The starting design is a 92-residue minibinder that lays a three-stranded sheet against its target, a SpoIIAA-like protein from Alphaproteobacteria, with a helix and a loop adding contacts alongside.

Target sequence: MPLHWKIAPLEQMVVCVSEGVVSKDELMAYFKALEEAGAGCYRKLLDASRAECHLSADETADLAACAKSLKGPGTPGPMAIFTGSSGNDEFVRSVSALLRPGRRLRTFSTIHAARRWLDSAPLGRTS

Starting binder: QSYYADISSPEYREAAREKFKNVGMSPDEGYYSEDELARYRRLLKENYVHVFERDGEQKLFYYDENNNVIEVPSSEIREKLRELISEILAAQ

A model of the two together, with the target as the first chain:
Amino acid sequence: MPLHWKIAPLEQMVVCVSEGVVSKDELMAYFKALEEAGAGCYRKLLDASRAECHLSADETADLAACAKSLKGPGTPGPMAIFTGSSGNDEFVRSVSALLRPGRRLRTFSTIHAARRWLDSAPLGRTS
Amino acid sequence: QSYYADISSPEYREAAREKFKNVGMSPDEGYYSEDELARYRRLLKENYVHVFERDGEQKLFYYDENNNVIEVPSSEIREKLRELISEILAAQ
């Protein structure tokens, strides 16, 4: 299973590690887990250094519609993406296409920089 | 007085097993206070040691000195968690 996540309510944090090709079905399961936990406003740390994502245009549209239809109170929380030292522009583009415009999202070449930025960013607001 | 719970009891140890395994330990191997377990969990988090669990199975990822993410084989997770905690403590 290429996508792993842990939702930590006490820290209001979501930690994700991706390894290999992330499918539409895994992203759907992730979105549902966030909705069920009410974790949309949490800080999100995503390790995408070994991640690939090759969504078709139809899959991207389905996922974006799914993300919009989920119960999403308030403002989404910040997302820090560790892309590895070489970067991962294709994966970042795929993920960005699924998110609402204006989502606080930044990429980093080290896990330390990603976490440091994330610790200083405010949580999302709940409605 | 506030500490009259039977810490060695099967009920206590059963309830604590989830907390122990997230740091690579078992209450059957010894007793650790909640403060000590919380310290170990914090050290792992601060050093980007990621423990995931699904259906009773753990996944462990950590980072080497070059920021490469390393996946630990399932059979080695418990030993690796102990090694990582030891290394972090020694670096304090």

The binder's His50, Phe52 and Phe61 cover target strands around His4, Val15 and Val17, while its Lys59 forms a salt bridge with target Glu19. All structures and outcomes here come from computation rather than measurement. Each design is compared with its parent, the best design so far.

## Arg54→Leu

The Arg54→Leu variant is predicted to bind less tightly than the parent. On the binder's first strand, Arg54 rests against target Met1. Leucine is shorter and uncharged, so lost reach may matter, but the variant cannot be placed reliably enough to tell.

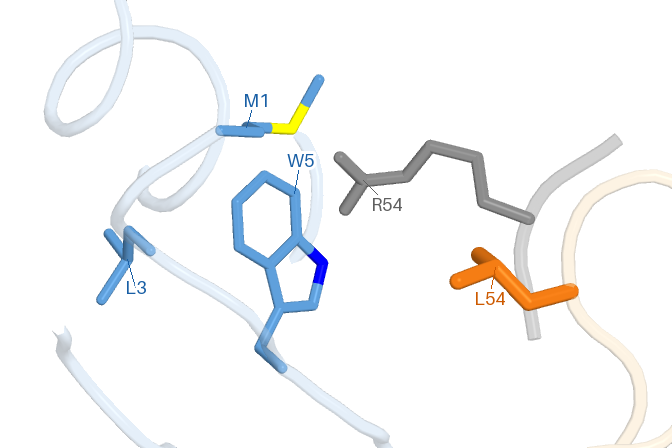
Arg54→Leu laid onto the parent's pose, with the old side chain gray, the new one orange, and target Met1, Leu3 and Trp5 blue. Dashes in these pictures mark polar contacts in a single prediction; the text counts only contacts that most of the models share.

## Val69→Glu

Consider Val69→Glu: predicted affinity falls. Val69, on the third strand, lies against target Arg50. Glutamate might seem a natural partner for arginine, but target Asp47 is also nearby and could repel it. With no dependable pose, that remains a guess.

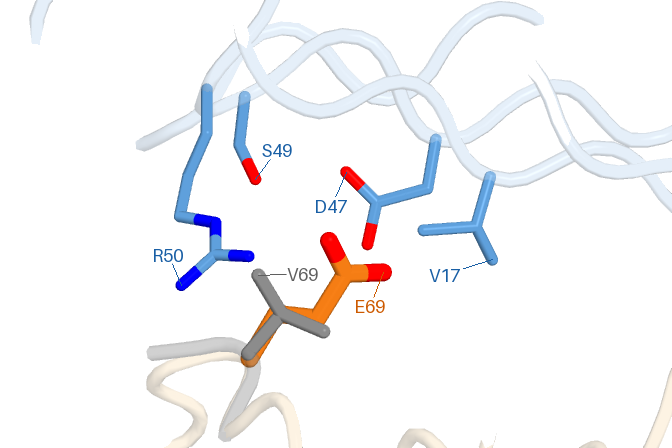
Val69→Glu overlaid on the parent's pose, near target Val17, Asp47, Ser49 and Arg50.

## Tyr63→Trp

Checked in silico, Tyr63→Trp looks like a downgrade. From the second strand, Tyr63 hydrogen-bonds to target Asp47 and nestles against target Phe82 and Ile111. Tryptophan lacks the hydroxyl and may be too bulky, although its placement is uncertain.

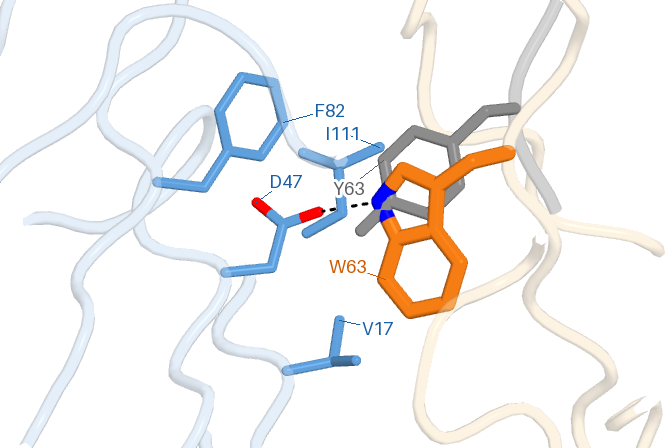
Tyr63→Trp among target Val17, Asp47, Phe82 and Ile111.

## Asn67→Arg

Asn67→Arg is expected to weaken the complex. The compact asparagine on the third strand touches target Thr110. A long, charged side chain may fit poorly there, but the model offers no trustworthy arrangement to show why.

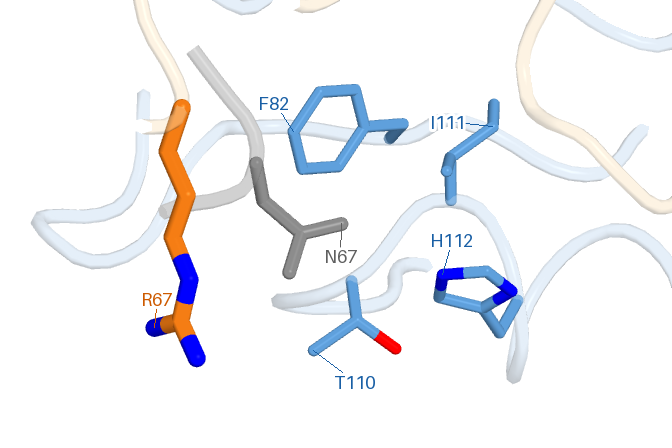
Asn67→Arg overlaid on the parent's pose, beside target Phe82, Thr110, Ile111 and His112.

## Tyr48→Asn

For Tyr48→Asn, the prediction is enhanced binding. The loop tyrosine leans on Ile111, His112 and Arg115 of a target helix, whereas asparagine hydrogen-bonds to Arg115. A polar partner seems to suit that arginine better than a ring does, even though binder Phe61 loses touch with target Glu19. This design becomes the parent.

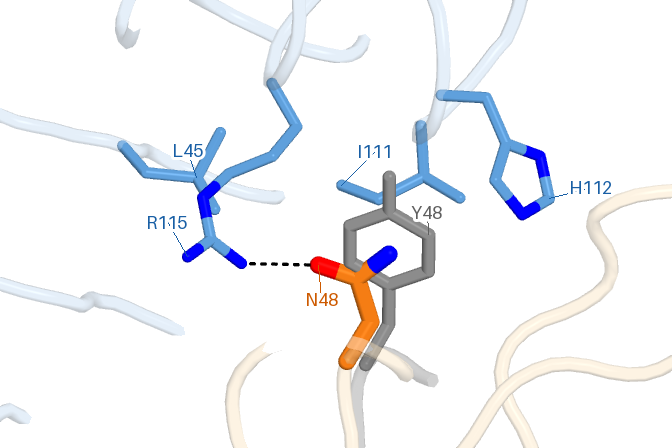
Tyr48→Asn with target Leu45, Ile111, His112 and Arg115.

## Glu71→Ser

With Glu71→Ser, recognition of the target is predicted to improve. Glu71, on the third strand, holds a negative charge close to target Glu19. Neutral serine only grazes target Glu19 and Arg50, so the benefit probably comes from relieving repulsion. Binder His50 also gains a hydrogen bond to target Lys6, and binder Phe61 regains its contact with Glu19. The change is kept.

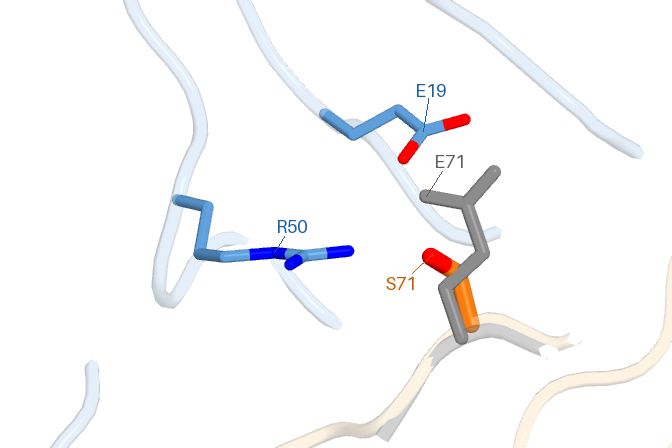
Glu71→Ser near target Glu19 and Arg50.

## Lys45→Phe

The Lys45→Phe variant binds far more tightly than the parent in the model. In that parent, Lys45 on the second helix forms a salt bridge with target Glu11, and its backbone hydrogen-bonds to target Arg115.

Phenylalanine gives up the salt bridge but keeps the backbone bond, and its ring settles against target Glu11, Met13, Val15 and Arg115. Covering the nonpolar methionine and valine probably outweighs the lost charge pair. Binder Val69 also gains a backbone hydrogen bond to target Arg50. Phe45 is carried forward.

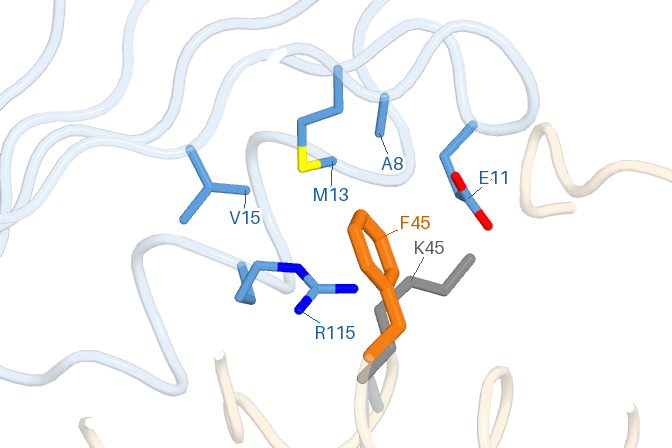
Lys45→Phe among target Ala8, Glu11, Met13, Val15 and Arg115.

## Phe45→Arg

Consider Phe45→Arg: computed affinity drops sharply. Arginine finds no lasting contact to replace the ring's packing, and the binder shifts. The salt bridge from binder Arg41 to target Glu11 disappears, as does Val69's backbone bond to target Arg50. A charged tip appears ill suited to this partly nonpolar patch.

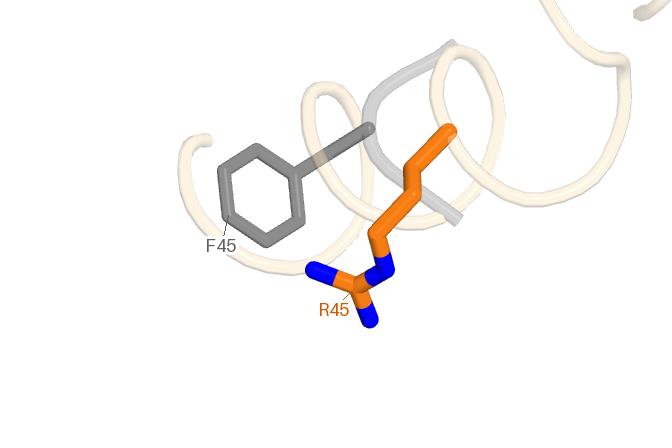
Phe45→Arg with the parent laid onto the new pose, where no target residue is close enough to draw.

## Tyr63→Phe

In silico, Tyr63→Phe looks like a step down. The ring still meets target Asp47, Phe82 and Ile111, but the hydrogen bond to Asp47 goes, along with Val69's backbone bond to target Arg50. Since the two side chains differ only by a hydroxyl, that group appears to earn its place.

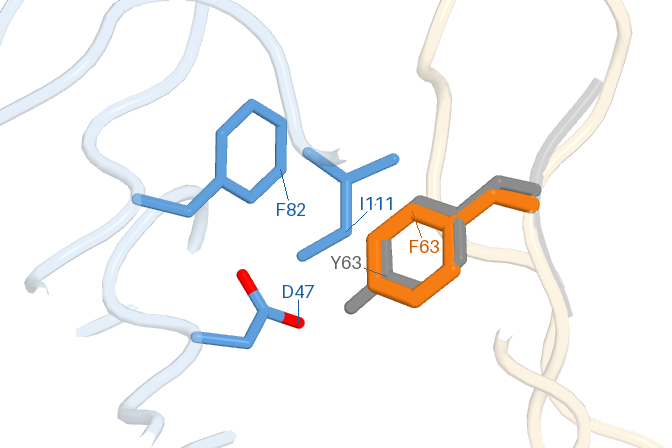
Tyr63→Phe beside target Asp47, Phe82 and Ile111.

## Phe45→Asn

Phe45→Asn is expected to loosen the complex. Asparagine keeps the backbone bond to target Arg115 and adds a side-chain hydrogen bond to it, but leaves target Met13 and Val15 behind. The new bond seems to repay only part of the lost packing.

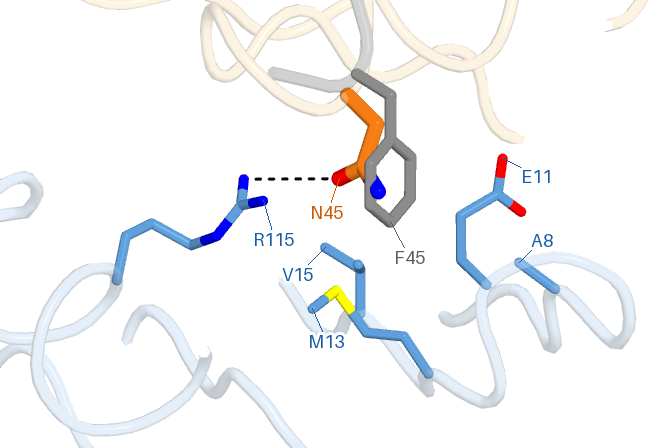
Phe45→Asn with target Glu11, Met13, Val15 and Arg115.

## Tyr4→Thr

For Tyr4→Thr, the prediction is essentially unchanged binding. Tyr4, in a loop near the binder's N-terminus, hydrogen-bonds to target Arg115 and Asp119, while threonine holds no consistent contact. Its neighbours may compensate: Gln1 gains a backbone hydrogen bond to target Arg43, and Tyr3 meets target Glu11. The parent keeps Tyr4.

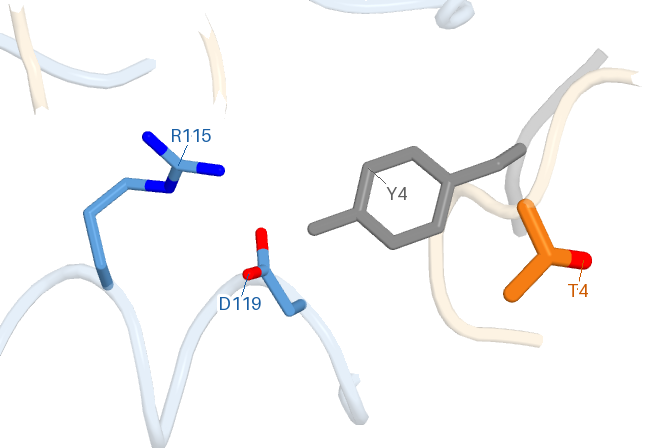
Tyr4→Thr near target Arg115 and Asp119.

## Phe45→Thr

With Phe45→Thr, recognition is predicted to deteriorate greatly. Only the backbone bond to target Arg115 survives at this position, and Val69 loses its backbone bond to target Arg50. Threonine is probably too short to span the patch, and its branched shape is generally less comfortable in a helix.

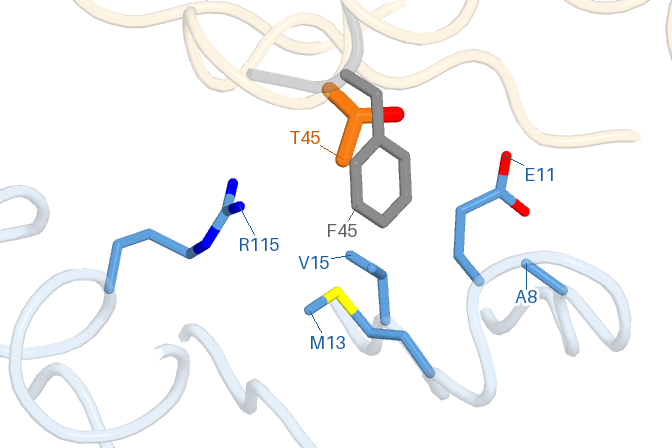
Phe45→Thr with target Glu11, Met13, Val15 and Arg115.

## Arg41→Tyr

The Arg41→Tyr variant is modelled to bind about as tightly as the parent. Arg41, on the second helix, forms a salt bridge with target Glu11, which tyrosine merely brushes. That charge pair apparently adds little, as is common at protein surfaces. Arg41 stays.

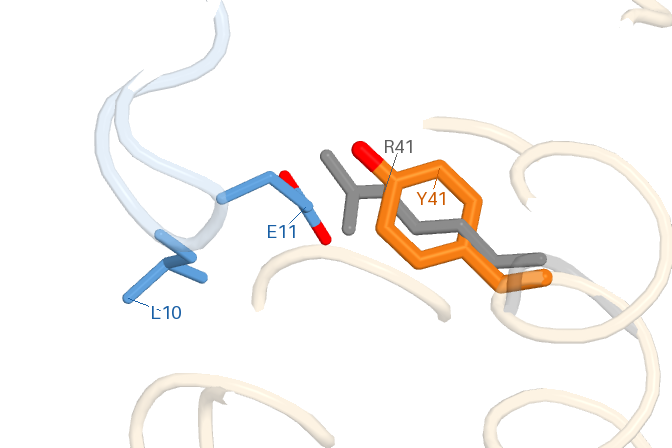
Arg41→Tyr beside target Leu10 and Glu11.

## Tyr63→Gln

Consider Tyr63→Gln: predicted affinity is much lower. Glutamine still touches target Ile111 but loses Asp47 and Phe82. Binder Val69 picks up a contact with Asp47, while binder Asn67 loses its hydrogen bond to the backbone of Ile111. Polarity seems insufficient without the ring's reach and flat surface.

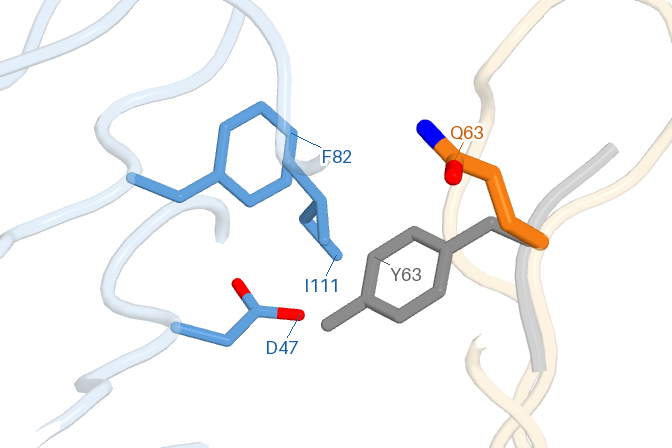
Tyr63→Gln with target Asp47, Phe82 and Ile111.

## Tyr63→Leu

Checked computationally, Tyr63→Leu looks like a major downgrade. Leucine likewise retains only target Ile111. Binder Asn67 loses its hold on target Thr110 and Ile111, and Val69 no longer rests on target Arg50, though Phe45 gains contact with target Lys6. Hydrophobicity alone does not appear to replace the aromatic ring.

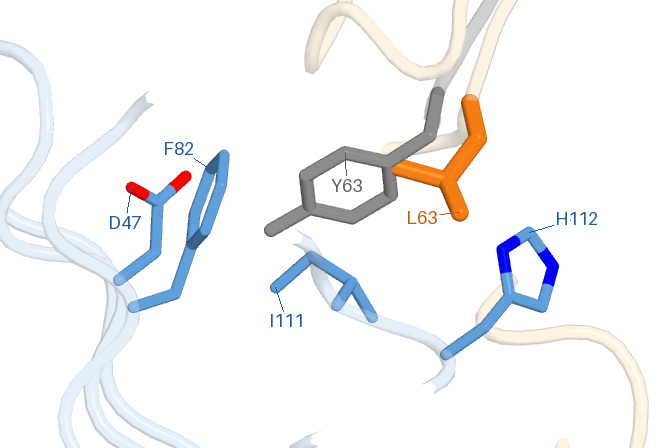
Tyr63→Leu with target Asp47, Phe82, Ile111 and His112.

## Asn48→Glu

Asn48→Glu is expected to leave the complex about as strong as before. In the parent, Asn48 touches target Ile111 and hydrogen-bonds to target Arg115. Glutamate lies against both and forms a salt bridge with the arginine. Either polar pairing seems to serve, and Asn48 is retained.

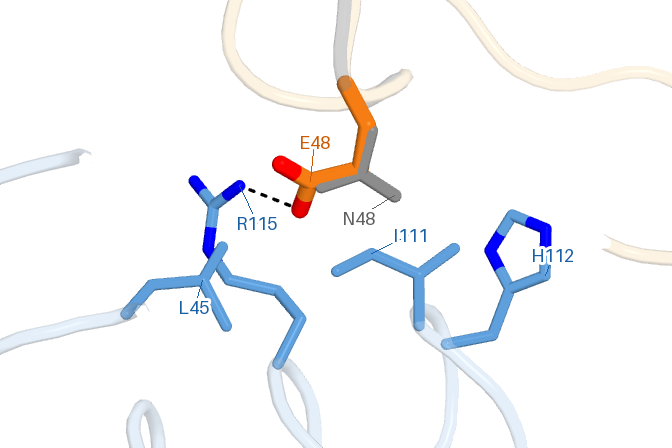
Asn48→Glu near target Leu45, Ile111, His112 and Arg115.

## Phe45→Gln

For Phe45→Gln, the prediction is greatly reduced binding. Glutamine keeps the backbone bond and reaches target Glu11 and Met13, but loses the packing against target Val15 and Arg115. A flexible amide is probably a poor substitute for a broad nonpolar ring.

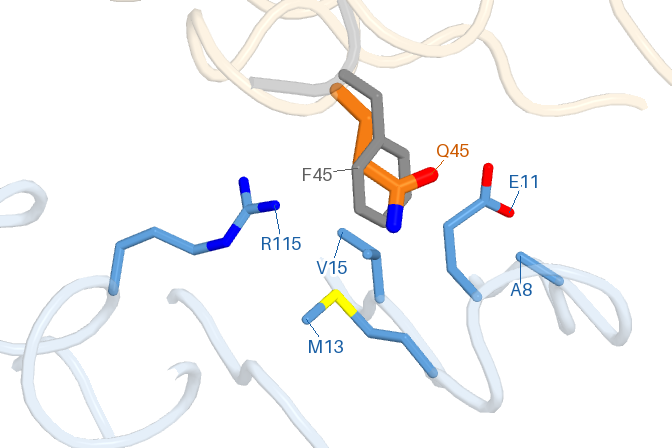
Phe45→Gln among target Glu11, Met13, Val15 and Arg115.

## The resulting design

The best design combines Lys45→Phe/Tyr48→Asn/Glu71→Ser. It is predicted to bind far better than the start, with a confidently modelled interface.

Final binder: QSYYADISSPEYREAAREKFKNVGMSPDEGYYSEDELARYRRLLFENNVHVFERDGEQKLFYYDENNNVISVPSSEIREKLRELISEILAAQ

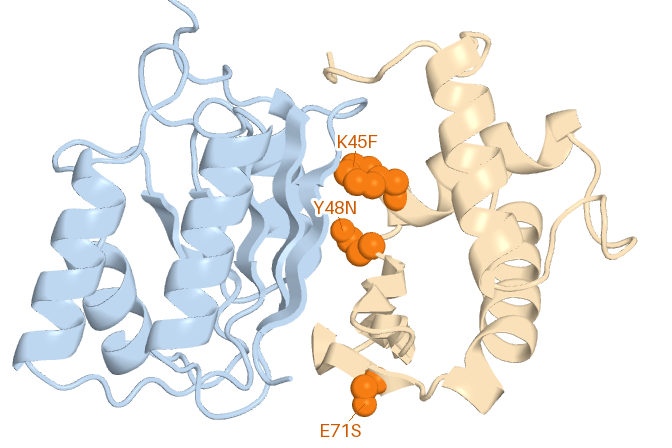
The whole final complex, with the target pale blue, the binder pale orange, and binder Phe45, Asn48 and Ser71 as orange spheres.

## What this target wants

The predictions favor aromatic side chains at two binder positions. Phe45 covers target Met13 and Val15, and outperforms every polar or charged alternative tried. Tyr63 pairs a ring against target Phe82 and Ile111 with a hydroxyl for Asp47. Phenylalanine or tryptophan there costs predicted affinity, and leucine or glutamine costs a great deal.

Binder His50, Phe52, Lys59 and Phe61 also line the interface, but their preferences are untested. Arg54, Asn67 and Val69 are worth keeping, though each faces only one alternative. Positions 4 and 41 tolerate the changes tried.

Around the target's charges, the models prefer asparagine or glutamate at binder position 48, facing Arg115, and a small neutral side chain such as serine at 71. They disfavor an acid at 71, beside target Glu19, or at 69, near target Asp47.